Mutational Analysis of a Minibinder against a DUF192 Domain-Containing Protein

The target was a DUF192 domain-containing protein from Alphaproteobacteria.

Target sequence: MKLPFFVLLLFVSSCLWEQPKQTGMTFEKTQIEILRKNAPTLELTVETAVTDAQRERGLMFRTEMDDNAGMLFDFKTPRQIGMWMANTPMSLDMFFIDDNGVIRAIFEYTVPFSRDVITVNKKMQAVLEMKAGSAKRLNISEGDVVRHPFFNVEK

Starting binder sequence: EEIKKVEIELEEDEDGEVKAKLVSGEGVEEVKVEKDDDEDTVLLIIKFDNGEEIKLPVNPKIEDVEAIKGIFIIAVHKVN

Co-folded model of the target and the binder:
């Protein structure tokens, strides 16, 4: 039986989502490692934002998140990245990561709903966002290395 | 909650003056460049016809700058 392409898209949409929340957007999960200079390697399971739409949505409208959850924004190629807290009620720690997986800057306790652009004046490739206070709680520092296939670090 | 792209080109003349040109983007009323306190950046100011204003510190020596803002994606390209 040949179904129209339109019908197939609706069926696939229903099967792909863990639970239809009526939001229309989900983020795939991945594991990352953070090689910390003064602590054992940390393993986290985080969501990924890899399309324009996913990066634009990010953690907007979320009011809570598990302590060790996060979102890794992949900008594909090294560039100057601007992030902000528009429509984002939950304070975050933002980790700016270069193409070698090195954390070059950490912005802690970002201001909810702020429209100020947070940026690093160097080429970055990714940003990891976690609940505010995570950098201190998990002992993550500038110079620590995020290991994931997004980066040029050993796979 | 619609994604809109604003594309801006930066040119740096031989005197080090940085100018901005709007390439595309609906609702952009004005684009201008101001001096930033950081000597390695310029302050790119984008005014929208709805009264919103974005101030983006940009390193003009970086070929690509991407900022994510609410319902907008802003791309800034250096002209060779």
């Amino acid at each position: 039986m040949k179904l129209p392409f339109f019908v197939l898209l609706l069926f696939v949409s229903s099967c792909l989502w863990e639970q239809p929340k009526q939001t229309g957007m989900t983020f795939e999960k991945t594991q990352i490692e953070i090689l910390r200079k003064n602590a054992p390697t940390l393993e986290l399971t985080v969501e990924t934002a890899v399309t324009d739409a996913q990066r634009e949505r990010g953690l907007m409208f979320r009011t809570e998140m598990d302590d060790n959850a996060g979102m890794l924004f992949d900008f594909k190629t090294p560039r100057q990245i601007g992030m902000w807290m528009a429509n984002t009620p939950m304070s975050l720690d933002m980790f700016f990561i270069d193409d070698n997986g090195v954390i070059r800057a950490i912005f802690e306790y970002t201001v909810p709903f702020s429209r100020d652009v947070i940026t690093v004046n160097k080429k970055m490739q990714a940003v990891l966002e976690m609940k505010a206070g995570s950098a201190k709680r998990l002992n993550i520092s500038e110079g620590d290395v995020v290991r994931h296939p997004f980066f040029n670090v050993e796979k | 909650e619609e994604i809109k792209k604003v594309e801006i080109e930066l040119e740096e003349d031989e005197d080090g003056e940085v100018k901005a040109k709007l390439v595309s983007g609906e609702g952009v009323e004005e684009v201008k460049v101001e001096k930033d306190d950081d000597e390695d950046t310029v302050l790119l100011i984008i005014k929208f016809d709805n009264g919103e204003e974005i101030k983006l510190p940009v390193n003009p020596k970086i070929e690509d700058v991407e900022a994510i803002k609410g319902i907008f994606i802003i791309a800034v390209h250096k002209v060779n």

All structures and binding effects described here were predicted by computation, and none was measured.

Step 1. Ile3Val shortened a binder loop residue that lay against target Asp52 and Ala53. Engineered into the starting design, the mutation was predicted to preserve binding, and the starting design remained the running best. Val3 touched Ala53 and Glu56 on the same target helix, apparently trading one contact for a comparable one.

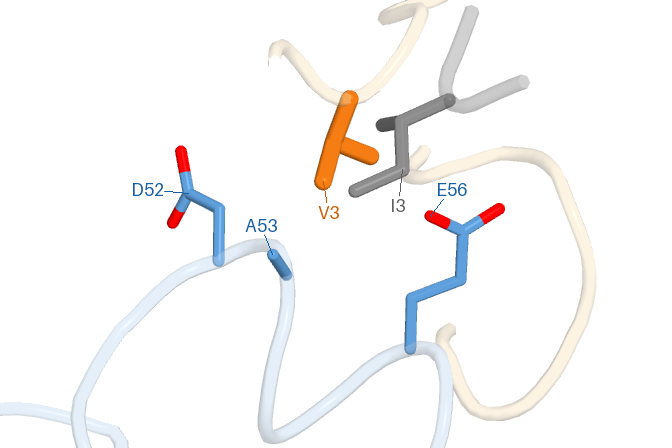
Ile3Val beside target Asp52, Ala53 and Glu56, with the old side chain in gray, the new one in orange and target residues in blue. Throughout, dashed lines are the polar contacts of just the one model drawn; the text goes by what most predictions agree on, which may be fewer bonds.

Step 2. Asn59Ser altered a binder loop residue that shared a backbone hydrogen bond with target Gln80 and rested on target Asn121. When it was applied, modelled binding weakened greatly, and the mutation was discarded. The variant could not be placed reliably on the target; serine may have been too short to maintain the fit of asparagine.

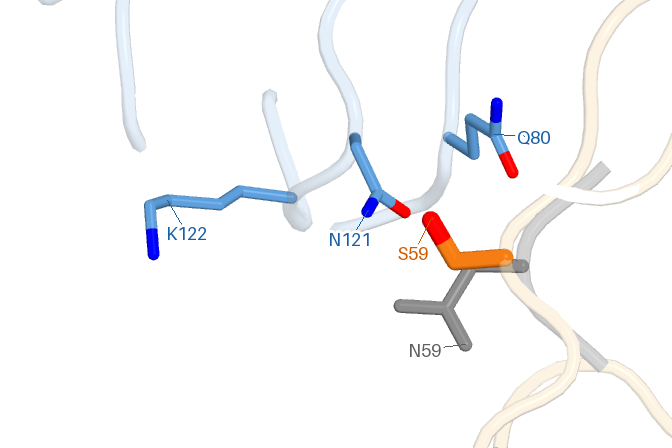
Asn59Ser, overlaid on the earlier pose, with target Gln80, Asn121 and Lys122.

Step 3. Lys5Gly/Glu52Asp changed residues in binder strands 1 and 5 that formed salt bridges with target Asp52 and Arg115, respectively. With both mutations, the binder was expected to bind about as tightly, and neither was kept. The new aspartate still paired with Arg115, whereas Gly5 had no stable contact and binder Ile71 lost its backbone hydrogen bond to target Glu56. The Lys5 salt bridge therefore seemed dispensable in this combination.

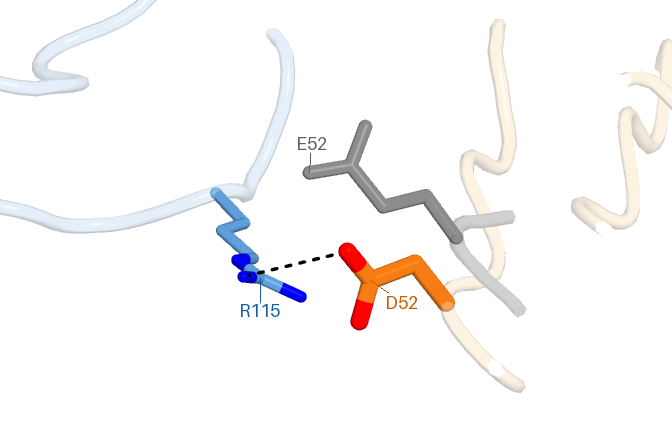
Glu52Asp in the binder, with target Arg115.

Step 4. Ala67Gln enlarged a residue of binder strand 6 that sat against target Gly82. Introduced into the binder, it severely compromised predicted affinity and was rejected. No dependable binding mode emerged. Because the flanking binder residues were hydrogen-bonded to Gly82, backbone to backbone, glutamine plausibly crowded the closely paired strands.

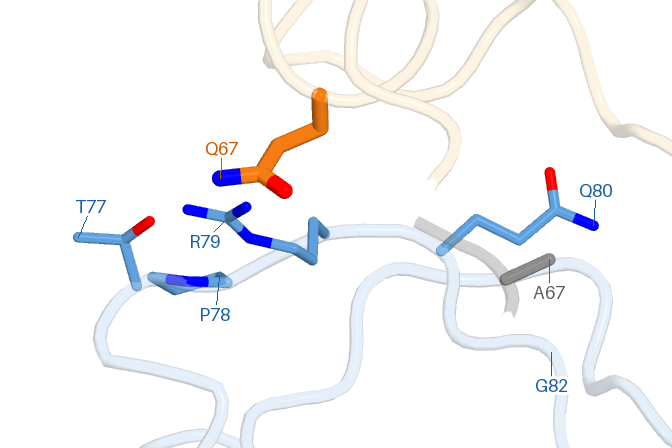
Ala67Gln, overlaid on the earlier pose, with target Arg79, Gln80 and Gly82.

Step 5. Val58Arg replaced a residue of binder strand 5 that only grazed target Gln80. For this variant, computed binding deteriorated sharply, so valine stayed. The geometry of the complex was uncertain, and so slight an original contact did not explain the loss. A long, charged side chain may have disturbed the binder's own packing or its approach to the target.

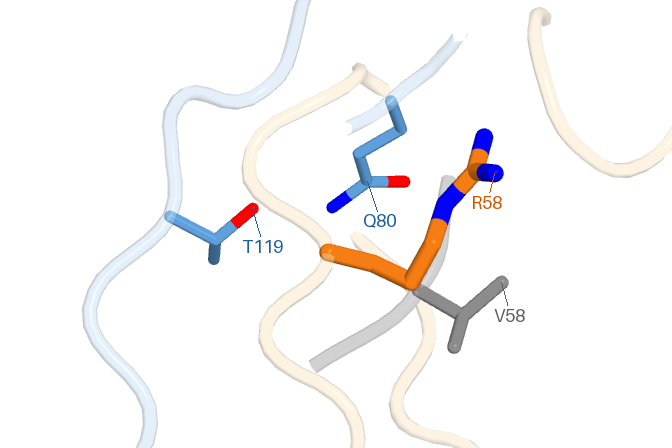
Val58Arg, overlaid on the earlier pose, with target Gln80 and Thr119.

Step 6. Asn59Gln lengthened the binder loop residue beside target Gln80 and Asn121 by one methylene group while retaining its amide. The binder carrying it fell far below the running best in predicted binding and was set aside. Its contacts could not be assigned with confidence. An amide alone was evidently insufficient, which suggested that side-chain length mattered.

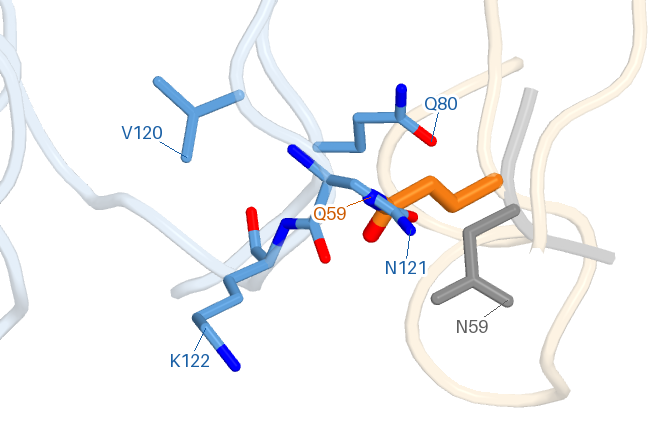
Asn59Gln, overlaid on the earlier pose, with target Gln80, Val120, Asn121 and Lys122.

Step 7. Glu66Lys reversed a charge in binder strand 6. The glutamate had formed salt bridges with target Arg55 and Arg79, touched Phe75, lain near the like-charged Asp52, and paired its backbone with those of Gln80 and Gly82. Engineered into the running best, the mutation was predicted to loosen binding and was not adopted. No reliable complex was obtained, but repulsion by the two arginines was a likely cause.

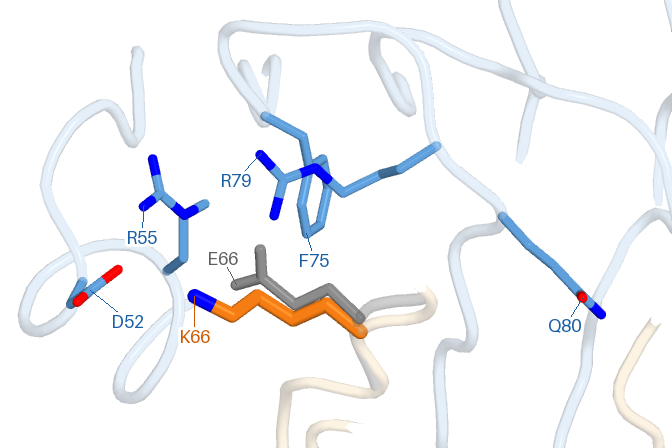
Glu66Lys with target Asp52, Arg55, Phe75, Arg79 and Gln80.

Step 8. Lys69Glu reversed the charge of another residue in binder strand 6, which leaned on target Trp84. When it was applied, association was expected to weaken, and the running best stood. The variant's position on the target remained unresolved. A shorter side chain ending in a carboxylate probably offered the indole ring less nonpolar surface than lysine had.

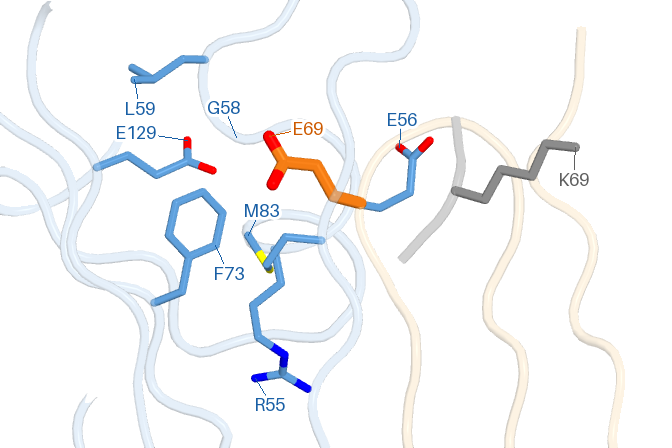
Lys69Glu, overlaid on the earlier pose, with target residues including Arg55, Glu56 and Met83.

Step 9. Phe72Met replaced an aromatic residue of binder strand 7 that had no persistent contact with the target. With this mutation, the binder was expected to bind less tightly, so phenylalanine was retained. There was no trustworthy model of the complex, and the contacts offered no explanation, although the ring may have supported the binder's fold.

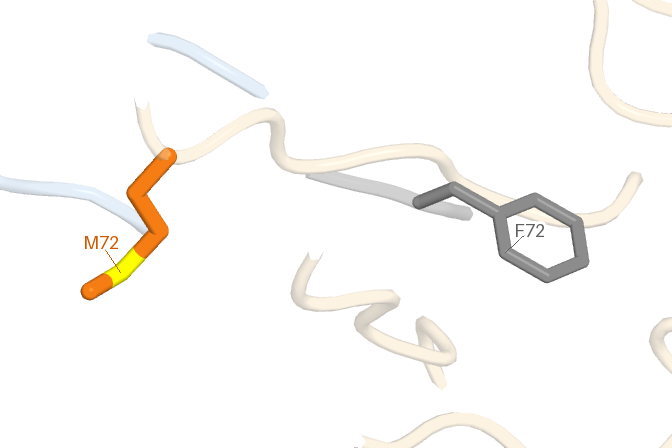
Phe72Met, overlaid on the earlier pose, with no target residue close enough to be drawn.

Step 10. Asn59Tyr put an aromatic ring at the binder loop position that contacted target Gln80 and Asn121. Introduced into the binder, it gave a much lower predicted affinity and was dropped. No well-defined arrangement was found. As serine, glutamine and tyrosine had all fared badly, the site seemed to require both the size and the polar geometry of asparagine.

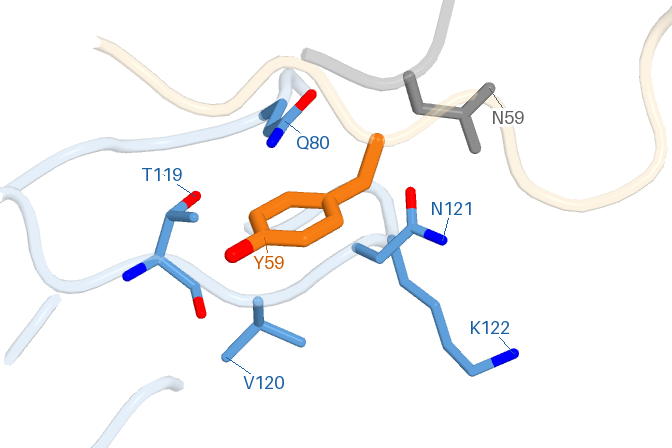
Asn59Tyr, overlaid on the earlier pose, with target Gln80, Thr119 and Asn121.

Step 11. Glu52Ala/Glu66Leu removed two binder carboxylates, the first paired with target Arg115 and the second with target Arg55 and Arg79. For this variant, predicted binding persisted roughly unchanged, and the pair was not carried forward. Ala52 made no lasting contact, while Leu66 lay against target Gln80 and Ile81 and kept its backbone pairing only with Gln80. The binder shifted, losing the contact of its Ile3 with target Ala53 and those of its Asp64 and Val65 with Gln80. New nonpolar contact may have offset these losses.

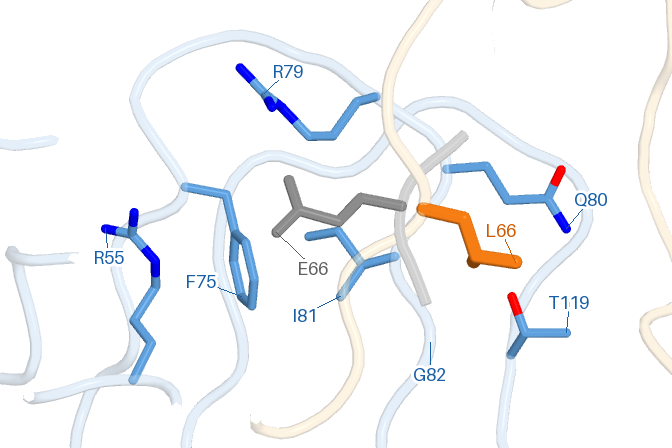
Glu66Leu with target Arg55, Phe75, Arg79, Gln80, Ile81 and Gly82.

Step 12. Lys69Leu placed a branched hydrocarbon where the lysine of binder strand 6 had touched target Trp84. The binder carrying it outperformed the running best in predicted binding and took its place. Leu69 kept the Trp84 contact and also reached target Met83 and Val117. This hydrophobic patch probably suited leucine better than a charged residue, consistent with the result for glutamate.

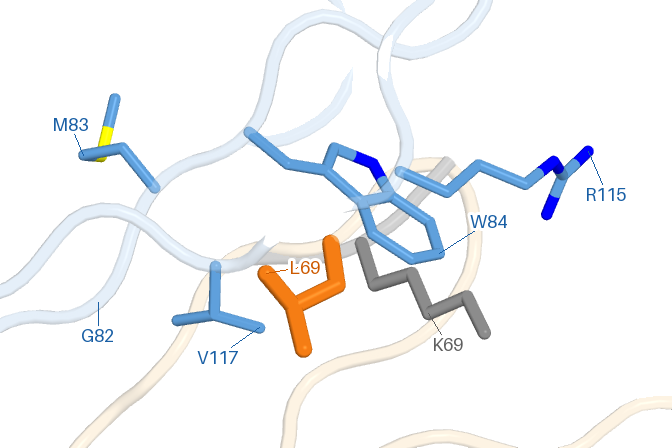
Lys69Leu with target Met83, Trp84 and Val117.

Step 13. Val65Ala trimmed a residue of binder strand 6 that rested on target Gln80. Engineered into the running best, it loosened modelled binding and was rejected. Ala65 still touched Gln80, but binder Pro57 lost its backbone hydrogen bond to that residue, and binder Glu52 and Glu66 lost their salt bridges to target Arg115 and Arg55, respectively. Valine, which favors strand conformations, may have held the surrounding interface in alignment.

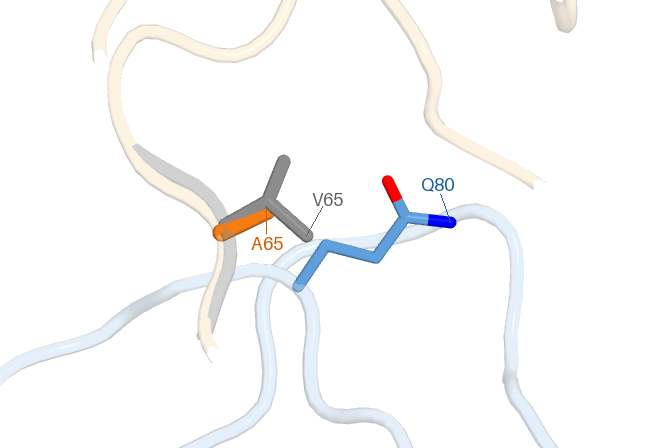
Val65Ala with target Gln80.

Step 14. Glu66Ser substituted a small, neutral side chain for the binder glutamate that bridged target Arg55 and Arg79 near Asp52. When it was applied, binding was predicted to remain about the same, and the running best was unchanged. Ser66 hydrogen-bonded to Arg79, touched target Phe75 and preserved the backbone pairing, while binder Phe72 gained a contact with target Trp84. These interactions, with less repulsion from Asp52, plausibly balanced the lost salt bridges.

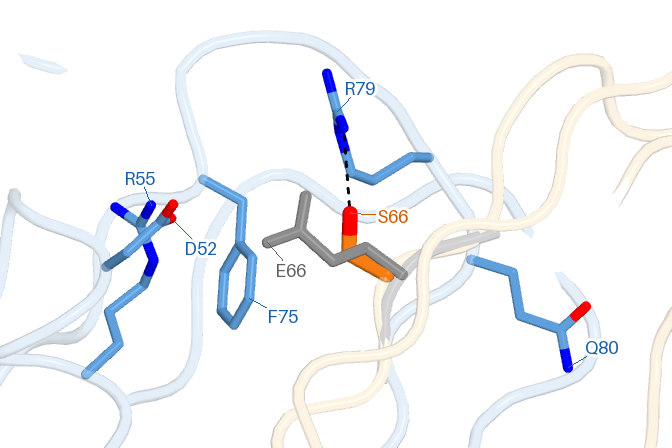
Glu66Ser with target Asp52, Arg55, Phe75, Arg79 and Gln80.

Step 15. Asp38Leu/Ile71Met altered two binder loop residues that, in the running best, only brushed target Asn121 and Glu56, respectively. With this pair, the binder was expected to bind less tightly, and both mutations were discarded. Leu38 had no consistent target contact, and Met71 remained at the margin of Glu56. These small differences neither explained the decline nor showed which mutation caused it.

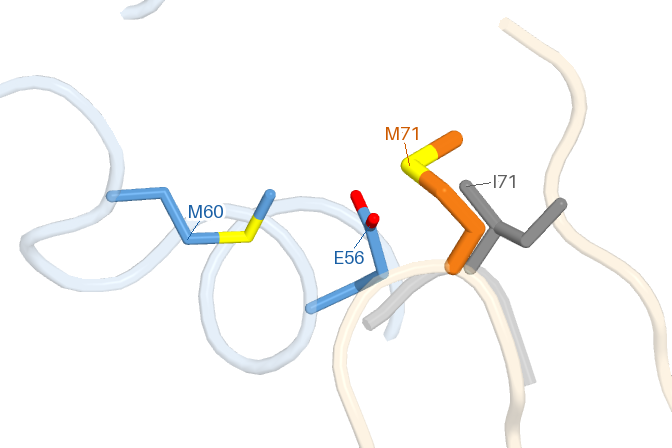
Ile71Met with target Glu56 and Met60.

Step 16. Pro57Phe replaced a residue of binder strand 5 that lay against target Val117 and Thr119 and hydrogen-bonded through its backbone to target Gln80. Introduced into the binder, it greatly compromised computed affinity and was not kept. The bound orientation could not be established. Phenylalanine was perhaps too bulky for the site, and it also removed the backbone constraint of proline.

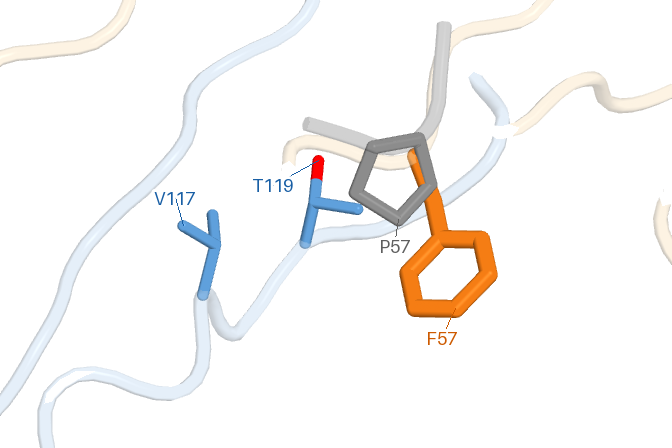
Pro57Phe, overlaid on the earlier pose, with target Val117 and Thr119.

Step 17. Asp64Glu/Glu66Thr changed two residues of binder strand 6. Both had paired with the backbone of target Gln80, and Glu66 had also engaged target Arg55, Phe75, Arg79 and Gly82, close to Asp52. For this variant, predicted binding improved greatly, and it became the running best. The backbone pairing survived at both positions, and Thr66 touched Phe75 and hydrogen-bonded to Arg79. Threonine may have stabilized the strand and relieved repulsion from Asp52, while the longer Glu64 may have brought its charge nearer Arg79. Neither mutation was tested alone, so the gain belonged to the pair.

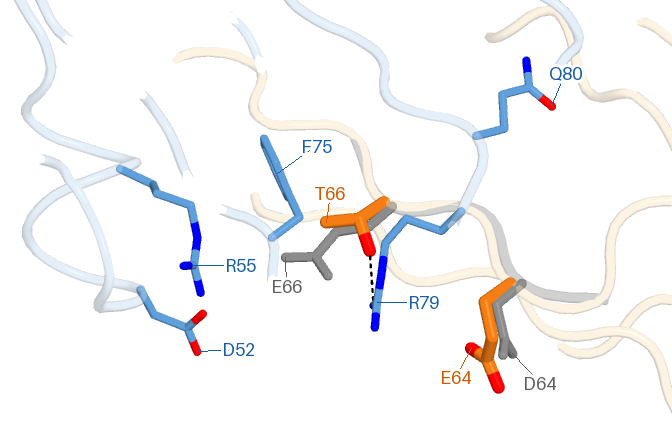
Asp64Glu/Glu66Thr with target Asp52, Arg55, Phe75, Arg79 and Gln80.

Step 18. Ile71Pro changed the binder loop residue that made only glancing contact with target Glu56. The binder carrying it was predicted to outperform the running best and replaced it. Pro71 had similarly little contact with Glu56, but the neighboring binder Gly70 gained a backbone hydrogen bond to target Trp84. Proline probably acted indirectly, by shaping the loop to favor that bond.

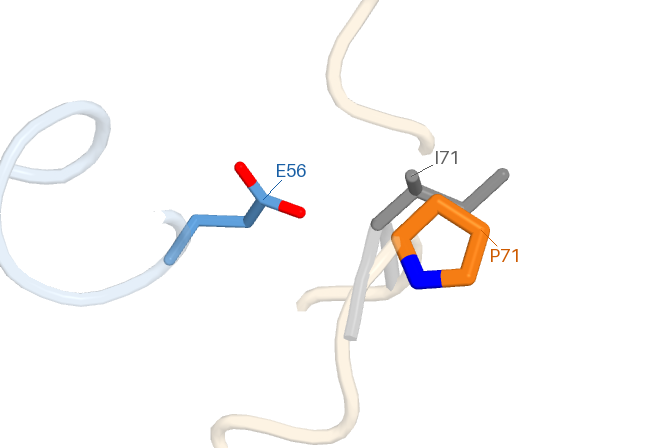
Ile71Pro with target Glu56.

The best design overall carried Asp64Glu/Glu66Thr/Lys69Leu/Ile71Pro. Its predicted binding was far better than that of the starting design, and its interface was modelled with confidence.

Final binder sequence: EEIKKVEIELEEDEDGEVKAKLVSGEGVEEVKVEKDDDEDTVLLIIKFDNGEEIKLPVNPKIEEVTAILGPFIIAVHKVN

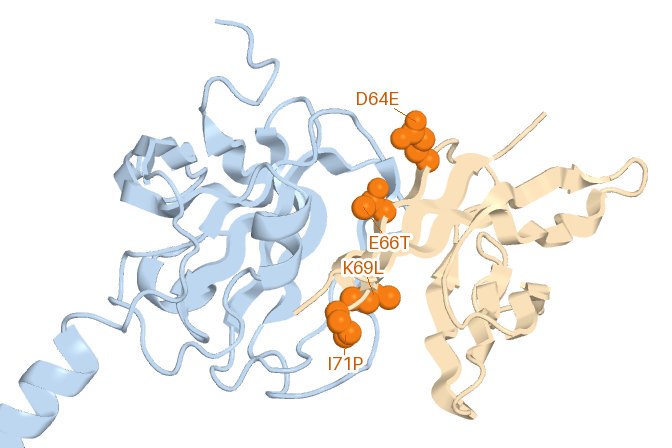
The whole final complex, with the target in pale blue, the binder in pale orange and the side chains that differ from the start as orange spheres.

Taken together, the predictions favored a binder whose strand 6 paired with the backbone of target Gln80 and Gly82 through positions 64, 66 and 68. Along this strand they favored valine at 65, a small alanine at 67, and a hydrophobic leucine at 69 against target Met83, Trp84 and Val117. Glu64 and Thr66 were favored as a pair, and in the final model they engaged target Arg79 through a salt bridge and a hydrogen bond, respectively. Binder Ile68 lay against target Arg55, Phe75 and Met83 but was never varied. Outside this strand, the preferred binder residues were Pro57 against target Val117 and Thr119, Asn59 hydrogen-bonded to target Gln80 and Asn121, and a rigid proline at loop position 71. The salt bridges from binder positions 5 and 52 appeared less important, although they were tested only in double mutants.

The predictions disfavored the larger side chains tried at binder positions 57, 58 and 67, every tested replacement of Asn59, and truncation of Val65. They also argued against a positive charge at 66, a negative charge at 69, and methionine in place of Phe72.